# Side-chain replacements in a minibinder against a polymerase nucleotidyl transferase domain

Target, a polymerase nucleotidyl transferase domain-containing protein from Planctomycetota: MGFDEVRQRILDNRQTIRQYGVKKIGFFGSVVRGQQRKDSDVDLLVFFDEGKLSFRSYMDLNFYLEDLLHVKVDLLTPEQISPYIMPYIQKEIRYENL

Starting binder, 70 residues: DKEFERYLKKFARLAKKLFKRERKIIPDEDDLEESFEELAEYLKNLAEQFDFEHSDDLVEAIEEALEEFQ

Predicted structure:
């Protein structure tokens, strides 16, 4: 599944994703570079509305996205990205507001 | 119970991927150790918000992942 299809499936289901409390998504990693293998994970950076991030909402959203995309999803939040990692992600990340 | 096992497996896998990524990208060992500590603290705080009965298992998964890549 290439980037355009991943992006379109997320946008087509933005109402449901918003219900988890997510306002913005960033796409990065091999799928954005066109280097995904058949079983590659999809890397997503998600921005929760204030007060919406919890262990449960984080895990439930990750499972929902895996069901939606039919691949494993690595769901990151901004707090998980150190200053040492951020420059690498920023070079390729593509954002969508939901 | 089944729901928690799904969460635990997914969370453990996620923690390992996060630490693995940092080890791959951060070349300086002191910077890496600082970054590991901050990430582990964030993940433990998130896990401790879940359920007092189950948070110990989540914290253990974080420690195991950290130990693998430290």
């Amino acid at each position: 599944m290439g980037f355009d299809e991943v992006r379109q499936r997320i946008l087509d289901n933005r109402q449901t994703i918003r219900q988890y409390g997510v306002k913005k998504i960033g796409f990065f990693g091999s799928v954005v570079r066109g280097q995904q293998r058949k079983d590659s994970d999809v890397d997503l950076l998600v921005f929760f509305d204030e007060g919406k991030l919890s262990f449960r909402s984080y895990m439930d959203l990750n499972f929902y996205l895996e069901d939606l995309l039919h691949v494993k999803v690595d769901l990151l939040t901004p707090e998980q990205i150190s200053p040492y990692i951020m420059p690498y992600i920023q070079k390729e990340i593509r954002y969508e507001n939901l | 119970d089944k729901e928690f096992e799904r969460y635990l497996k997914k969370f453990a896998r996620l923690a390992k991927k996060l630490f693995k990524r940092e080890r791959k990208i951060i070349p300086d060992e002191d910077d890496l150790e600082e970054s590991f500590e901050e990430l582990a603290e964030y993940l433990k705080n998130l896990a401790e918000q879940f359920d007092f009965e189950h948070s110990d298992d989540l914290v253990e998964a974080i420690e195991e992942a950290l130990e693998e890549f430290q």

The site includes a target helix bearing Phe55, Tyr58, Met59 and Phe63, an acidic patch of Asp41, Asp43 and Asp74, and a stretch from Glu79 to Tyr88. The binder meets it mainly with its first two helices. All structures and binding effects here come from computation, not experiment. Each trial modifies the parent, the best design up to that point.

## Trial 1: Arg13→Glu, Leu14→Phe, Ile25→Thr

These replacements are predicted to be strongly unfavorable for binding. Glu13 gives up arginine's salt bridge to target Asp41, a plausible cost beside an acidic patch. Phe14 reaches beyond target Tyr58 to Leu75 and Gln80, and Thr25 keeps isoleucine's partners, but the set is dropped.

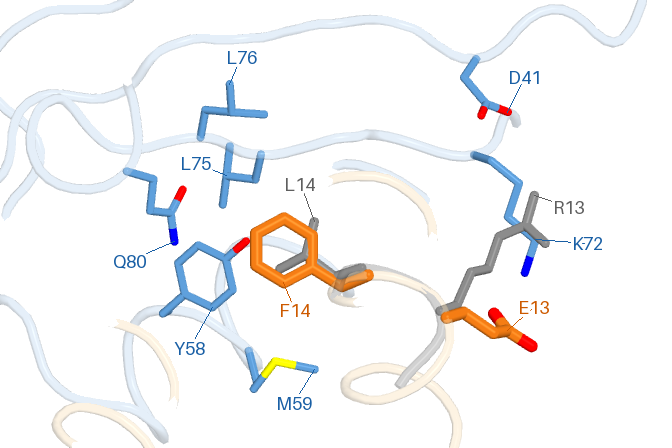
Leu14→Phe and Arg13→Glu near target Asp41, Tyr58 and Lys72, with old side chains gray, new ones orange and target residues blue. Throughout, dashed lines are the polar contacts of just the one model drawn; a bond that most other predictions lack is treated as absent in the text.

## Trial 2: Arg6→Gly, Tyr7→His, Asp31→Asn

Compared with the parent, this set produces far looser predicted binding. The binder cannot be placed reliably, so its new contacts are unknown. In the parent, Arg6 and Tyr7 cover target Phe63, Tyr7 also covers Phe55 and Met59, and Asp31 hydrogen-bonds to Tyr84. Smaller residues at 6 and 7 may leave too little nonpolar contact.

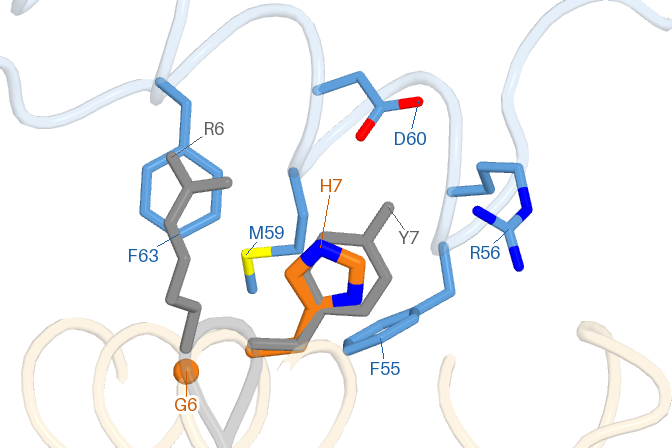
Tyr7→His and Arg6→Gly near target Phe55, Met59 and Phe63.

## Trial 3: Leu18→Asp, Asn45→Arg

The pair is computed to be better than the parent. Leu18 rested on target Leu76 and Gln80; Asp18 instead hydrogen-bonds to Gln80, despite the like charge of nearby Asp74. Position 45 has no stable contact before or after. The hydrogen bond may help, as may new packing by binder Leu14, Leu43 and Leu46. Both replacements carry forward.

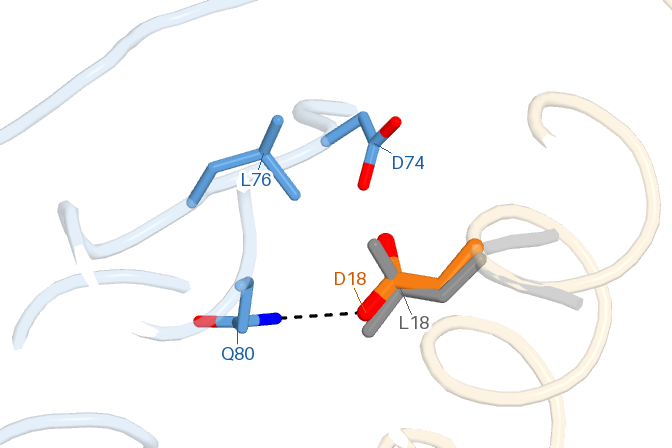
Leu18→Asp near target Asp74, Leu76 and Gln80.

## Trial 4: Ile25→Leu, Asp31→Glu

These replacements have essentially no predicted effect. Leu25 lies against target Ile85 and Tyr88 as isoleucine did, and Glu31 stays on Tyr84. Both preserve side-chain character and partners, and the parent stands.

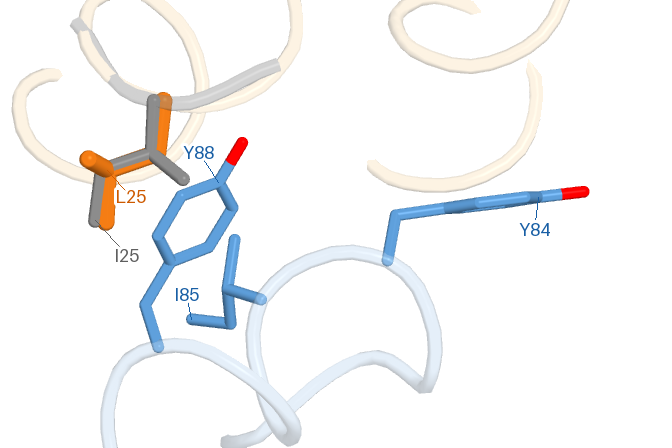
Ile25→Leu near target Tyr84, Ile85 and Tyr88.

## Trial 5: Ala47→Val, Phe50→Glu

This pair gives modelled binding roughly equivalent to the parent's. Val47 makes fuller contact with target Phe55. Glu50, in a binder loop, keeps its predecessor's contact with that ring and adds hydrogen bonds to the backbone of Phe55 and Arg56. Losses at binder Lys10 and Leu46 may offset these gains. Neither replacement is kept.

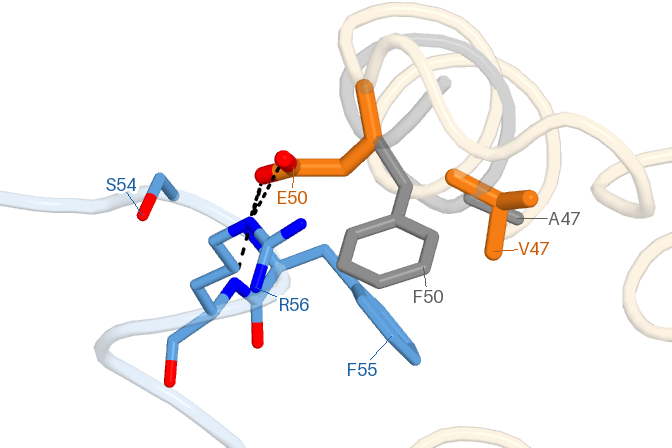
Phe50→Glu and Ala47→Val near target Ser54, Phe55 and Arg56.

## Trial 6: Phe11→Met, Leu14→Phe, Leu58→Arg

Against the parent, this set is predicted to be far worse. No dependable bound arrangement emerges. Binder Phe11 and Leu58 had flanked target Phe55, while Leu14 met Tyr58, Met59 and Asn62. Reshaping this largely hydrophobic cluster and adding a charge probably disrupts it, though no one replacement can be blamed.

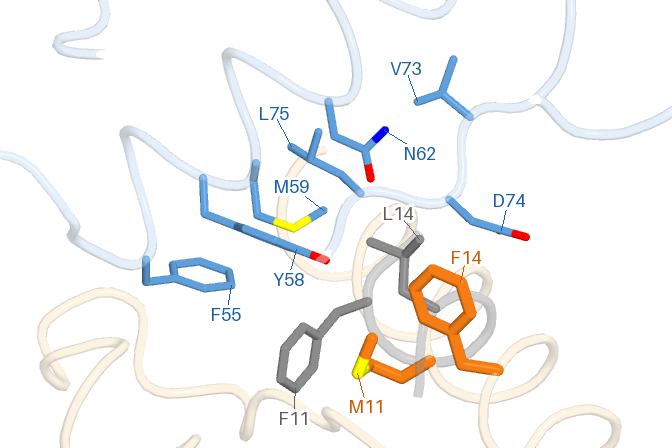
Leu14→Phe and Phe11→Met near target Phe55, Tyr58 and Met59.

## Trial 7: Glu22→Gln, Leu58→Ile

The pair is strongly unfavorable in the prediction and is discarded. Gln22 still touches target Ile85, and Ile58 still touches Phe55. Binder Lys10 loses its contacts with target Asn62 and the Val73 backbone, but it also did so in trial 5 without penalty. The contacts do not explain the drop.

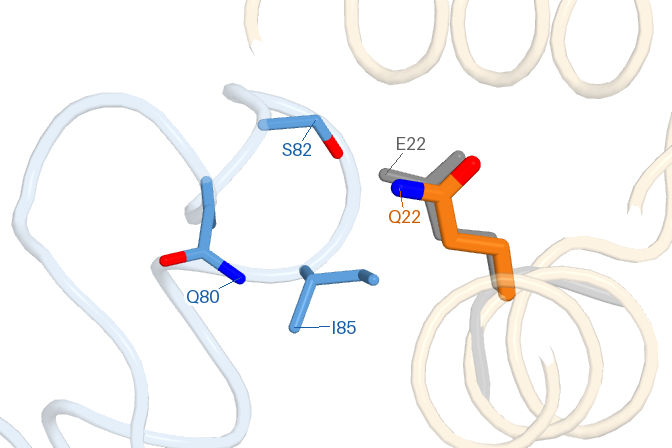
Glu22→Gln near target Gln80, Ser82 and Ile85.

## Trial 8: Lys24→Arg, Asp31→Glu, Tyr42→Ala, Phe50→Glu

Together these produce tighter predicted binding than the parent. Ala42 gives up tyrosine's hydrogen bond to target Thr77 but stays against Glu79 and Gln80, and binder Arg45 now forms a salt bridge with Glu79. Removing the ring may let helix 2 settle differently. Glu31 and Glu50 stay on target Tyr84 and Phe55, while Arg24 has no lasting contact. All four carry forward.

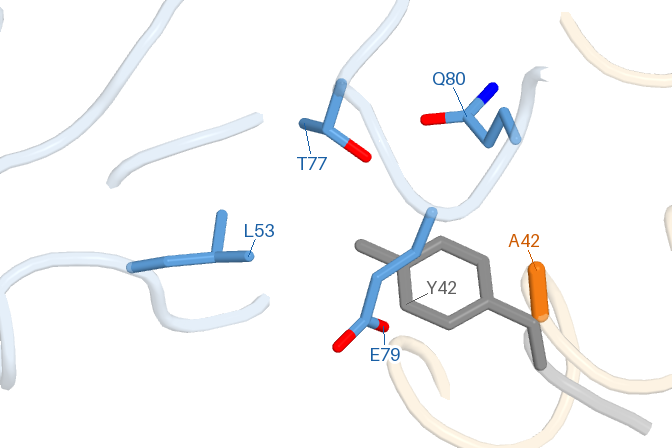
Tyr42→Ala near target Thr77, Glu79 and Gln80.

## Trial 9: Lys17→Tyr, Ile25→Trp, Ala42→Asn

The computed result is far worse than the parent, with no trustworthy placement of the binder. Tyrosine cannot reproduce Lys17's salt bridge to target Asp41. Tryptophan may be too bulky against target Ile85 and Tyr88, and asparagine may crowd Glu79 and Gln80, but these explanations remain guesses.

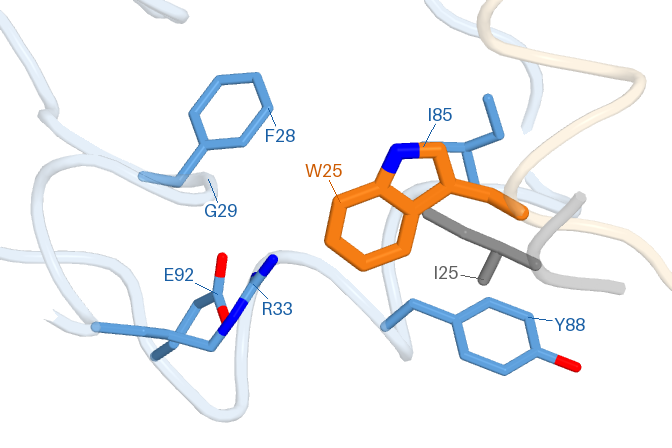
Ile25→Trp near target Phe28, Ile85 and Tyr88.

## Trial 10: Gln49→His, Glu50→Arg

These replacements are predicted to be unfavorable. His49 rests on target Ser54, which glutamine only grazed, but Arg50 loses the contact with Phe55. A positive charge may sit poorly so near target Arg56. The parent is retained.

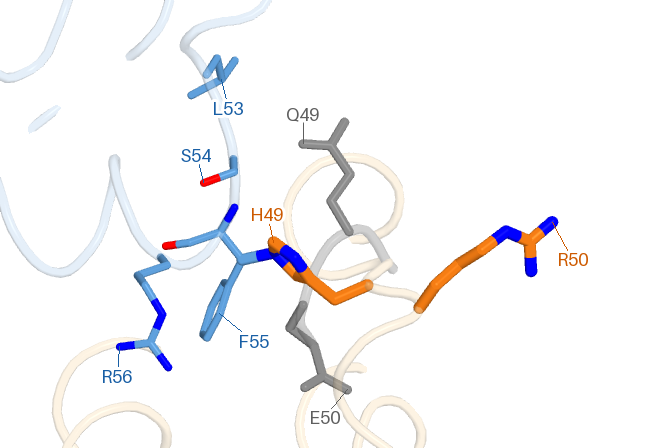
Gln49→His and Glu50→Arg near target Ser54, Phe55 and Arg56.

## Trial 11: Tyr7→Glu, Glu22→Gln, Glu50→Arg

Relative to the parent, this set loosens modelled binding and is dropped. Glu7 gains a salt bridge to target Arg56 but surrenders tyrosine's packing on Met59 and Phe63 and its hydrogen bond to Asp60. Arg50 keeps Phe55 this time, yet lies near the like-charged Arg56. Gln22 stays on Ile85. The new ion pair apparently cannot offset the other changes.

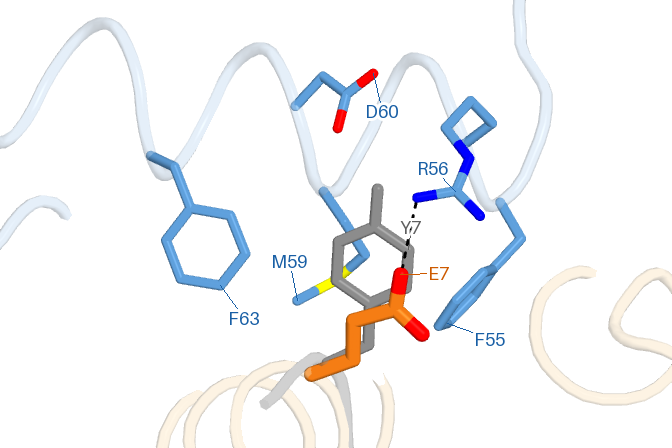
Tyr7→Glu near target Arg56, Met59, Asp60 and Phe63.

## Trial 12: Glu5→Arg, Glu38→Gln, Glu48→Ser

The set is computed to be about equivalent to the parent, which stays. Positions 5 and 48 make no persistent target contact in either form, and Gln38 touches target Ser82 just as glutamate did. These charges appear to matter little.

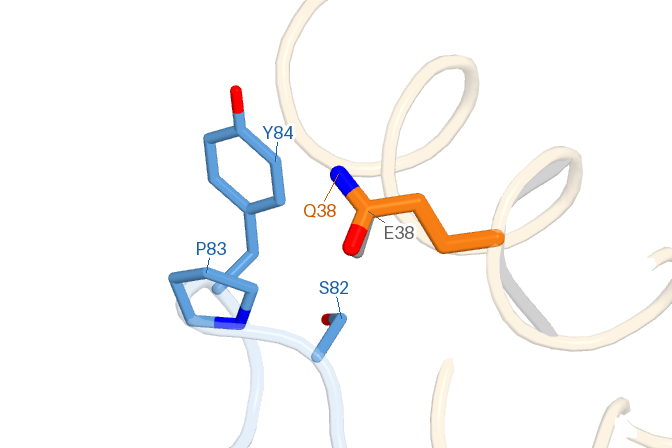
Glu38→Gln near target Ser82, Pro83 and Tyr84.

## Trial 13: Lys10→Gly, Ile25→Leu, Glu38→Gln

These replacements are predicted to be favorable. Lys10 lay across target Met59 and Phe63 and paired with Glu66; Gly10 only brushes Met59. Binder Arg13 takes over Glu66, while Tyr7 and Phe11 extend their packing. Leu25 adds a backbone hydrogen bond to target Tyr88, and Gln38 stays on Ser82. Those two appeared in neutral trials, hinting that glycine lets helix 1 seat better, though it is never tested alone. All three carry forward.

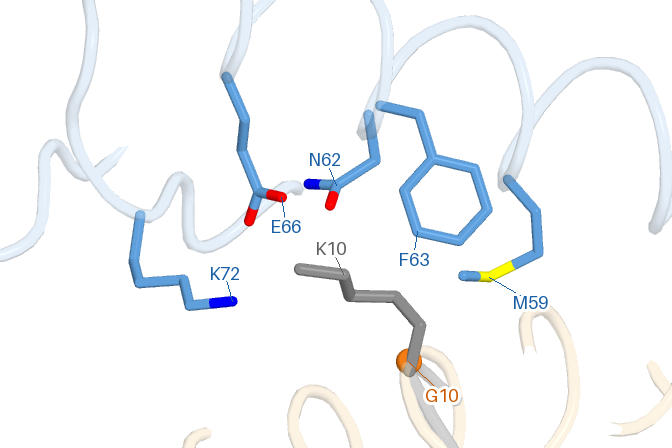
Lys10→Gly near target Met59, Phe63 and Glu66.

## Trial 14: Asp18→Glu, Glu22→Arg, Glu38's successor Gln38→Leu, Leu43→Ile

This set produces much looser predicted binding than the parent. Glu18 touches target Leu76 in place of aspartate's hydrogen bond to Gln80, and Ile43 loses leucine's contact with Gln80. Arg22 gains a bond to the Gln80 backbone and Leu38 reaches Tyr84, evidently without compensating. The fit around Gln80 may depend on precise side-chain length and shape.

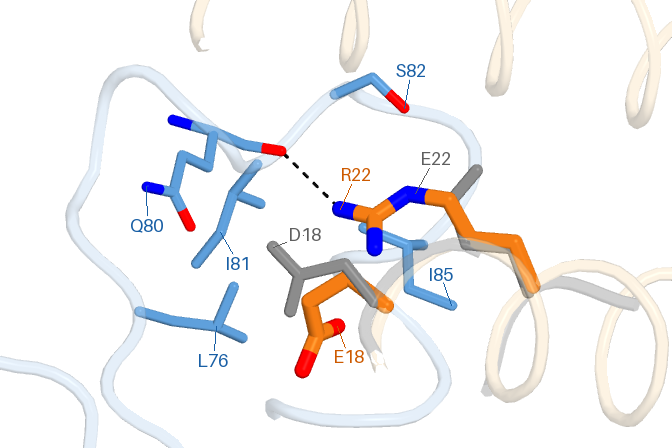
Glu22→Arg and Asp18→Glu near target Leu76, Gln80 and Ile85.

## Trial 15: Lys17→Phe, Asp18→Val

Against the parent, the pair is modelled as far worse. Phe17 still touches target Asp74 but forfeits the salt bridge to Asp41. Val18 trades the Gln80 hydrogen bond for contact with Leu76. Nonpolar side chains probably shield these polar target groups from water without offering them partners.

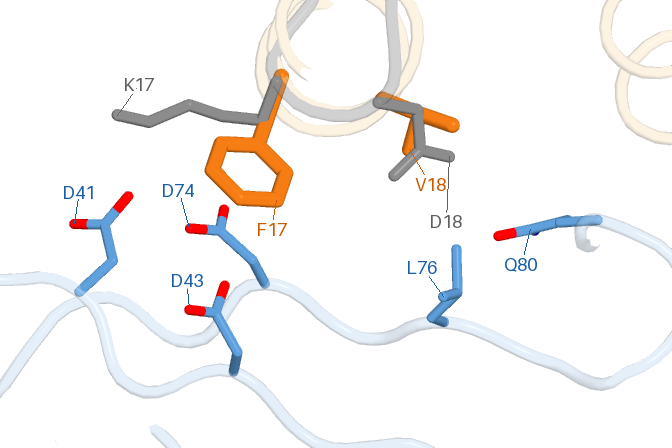
Lys17→Phe and Asp18→Val near target Asp41, Asp74, Leu76 and Gln80.

## Trial 16: Gly10→Ile, Leu14→Arg

These replacements are predicted to be strongly unfavorable. Ile10 restores packing on target Met59 and Phe63. Arg14 hydrogen-bonds to Tyr58 and Asn62 and pairs with Asp74, but loses leucine's contact with Met59. Binder Arg13 loses its bonds to target Asp74 and the Val73 backbone, suggesting that the larger residues disturb an existing network.

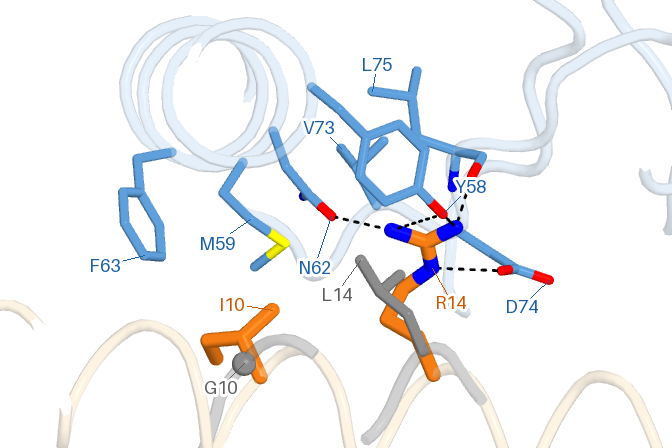
Leu14→Arg and Gly10→Ile near target Tyr58, Met59, Asn62 and Asp74.

## Trial 17: Pro27→Lys, Arg45→Lys

This pair leaves computed binding about equal to the parent's and is not kept. Lys27 loses proline's faint contact with target Tyr88. Lys45 just reaches target Glu79, while Arg45 has no stable partner in this parent. Both positions appear peripheral.

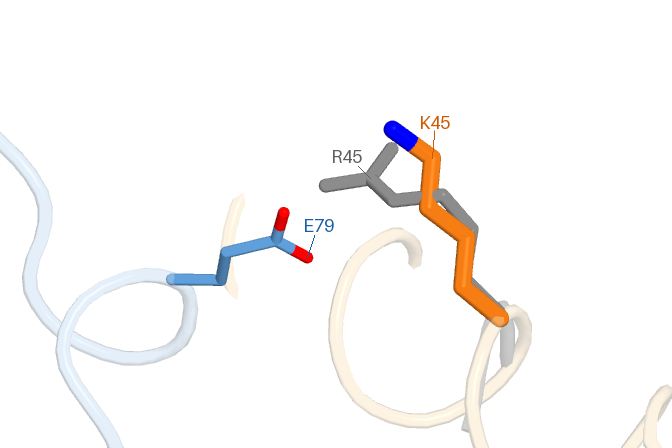
Arg45→Lys near target Glu79.

## What this target wants from a binder

The best design is the one from trial 13: DKEFERYLKGFARLAKKDFKRERRLIPDEDELEESFEQLAEALKRLAEQEDFEHSDDLVEAIEEALEEFQ

It carries Lys10→Gly, Leu18→Asp, Lys24→Arg, Ile25→Leu, Asp31→Glu, Glu38→Gln, Tyr42→Ala, Asn45→Arg and Phe50→Glu. Its predicted binding is far better than the starting binder's, and its interface is modelled with confidence.

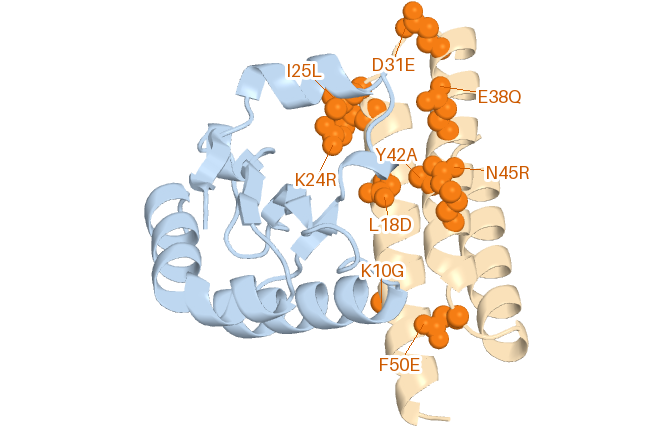
The final complex, with the target pale blue, the binder pale orange and side chains that differ from the start as orange spheres.

Because replacements came in groups, preferences at single positions are inferences. The predictions favor hydrophobic cover for target Phe55, Tyr58, Met59 and Phe63, supplied by aromatic Tyr7 and Phe11 and by leucines at binder positions 14, 46 and 58. They favor positive side chains at 13, 17 and 21, facing target Asp41, Asp43, Glu66 and Asp74. Target Gln80 suits a short hydrogen-bond acceptor at 18, with Leu39 and Leu43 alongside. Aliphatic residues at 25 and 26 cover target Tyr84, Ile85 and Tyr88. Small side chains at 10 and 42 accompany predicted gains.

The predictions argue against removing the positive charge at 13 or 17, replacing Tyr7, enlarging Leu14, lengthening Asp18 or making it nonpolar, and placing arginine at 50 near target Arg56. Every set that changes Glu22 or Leu58 also fares worse, so even conservative replacements there deserve caution.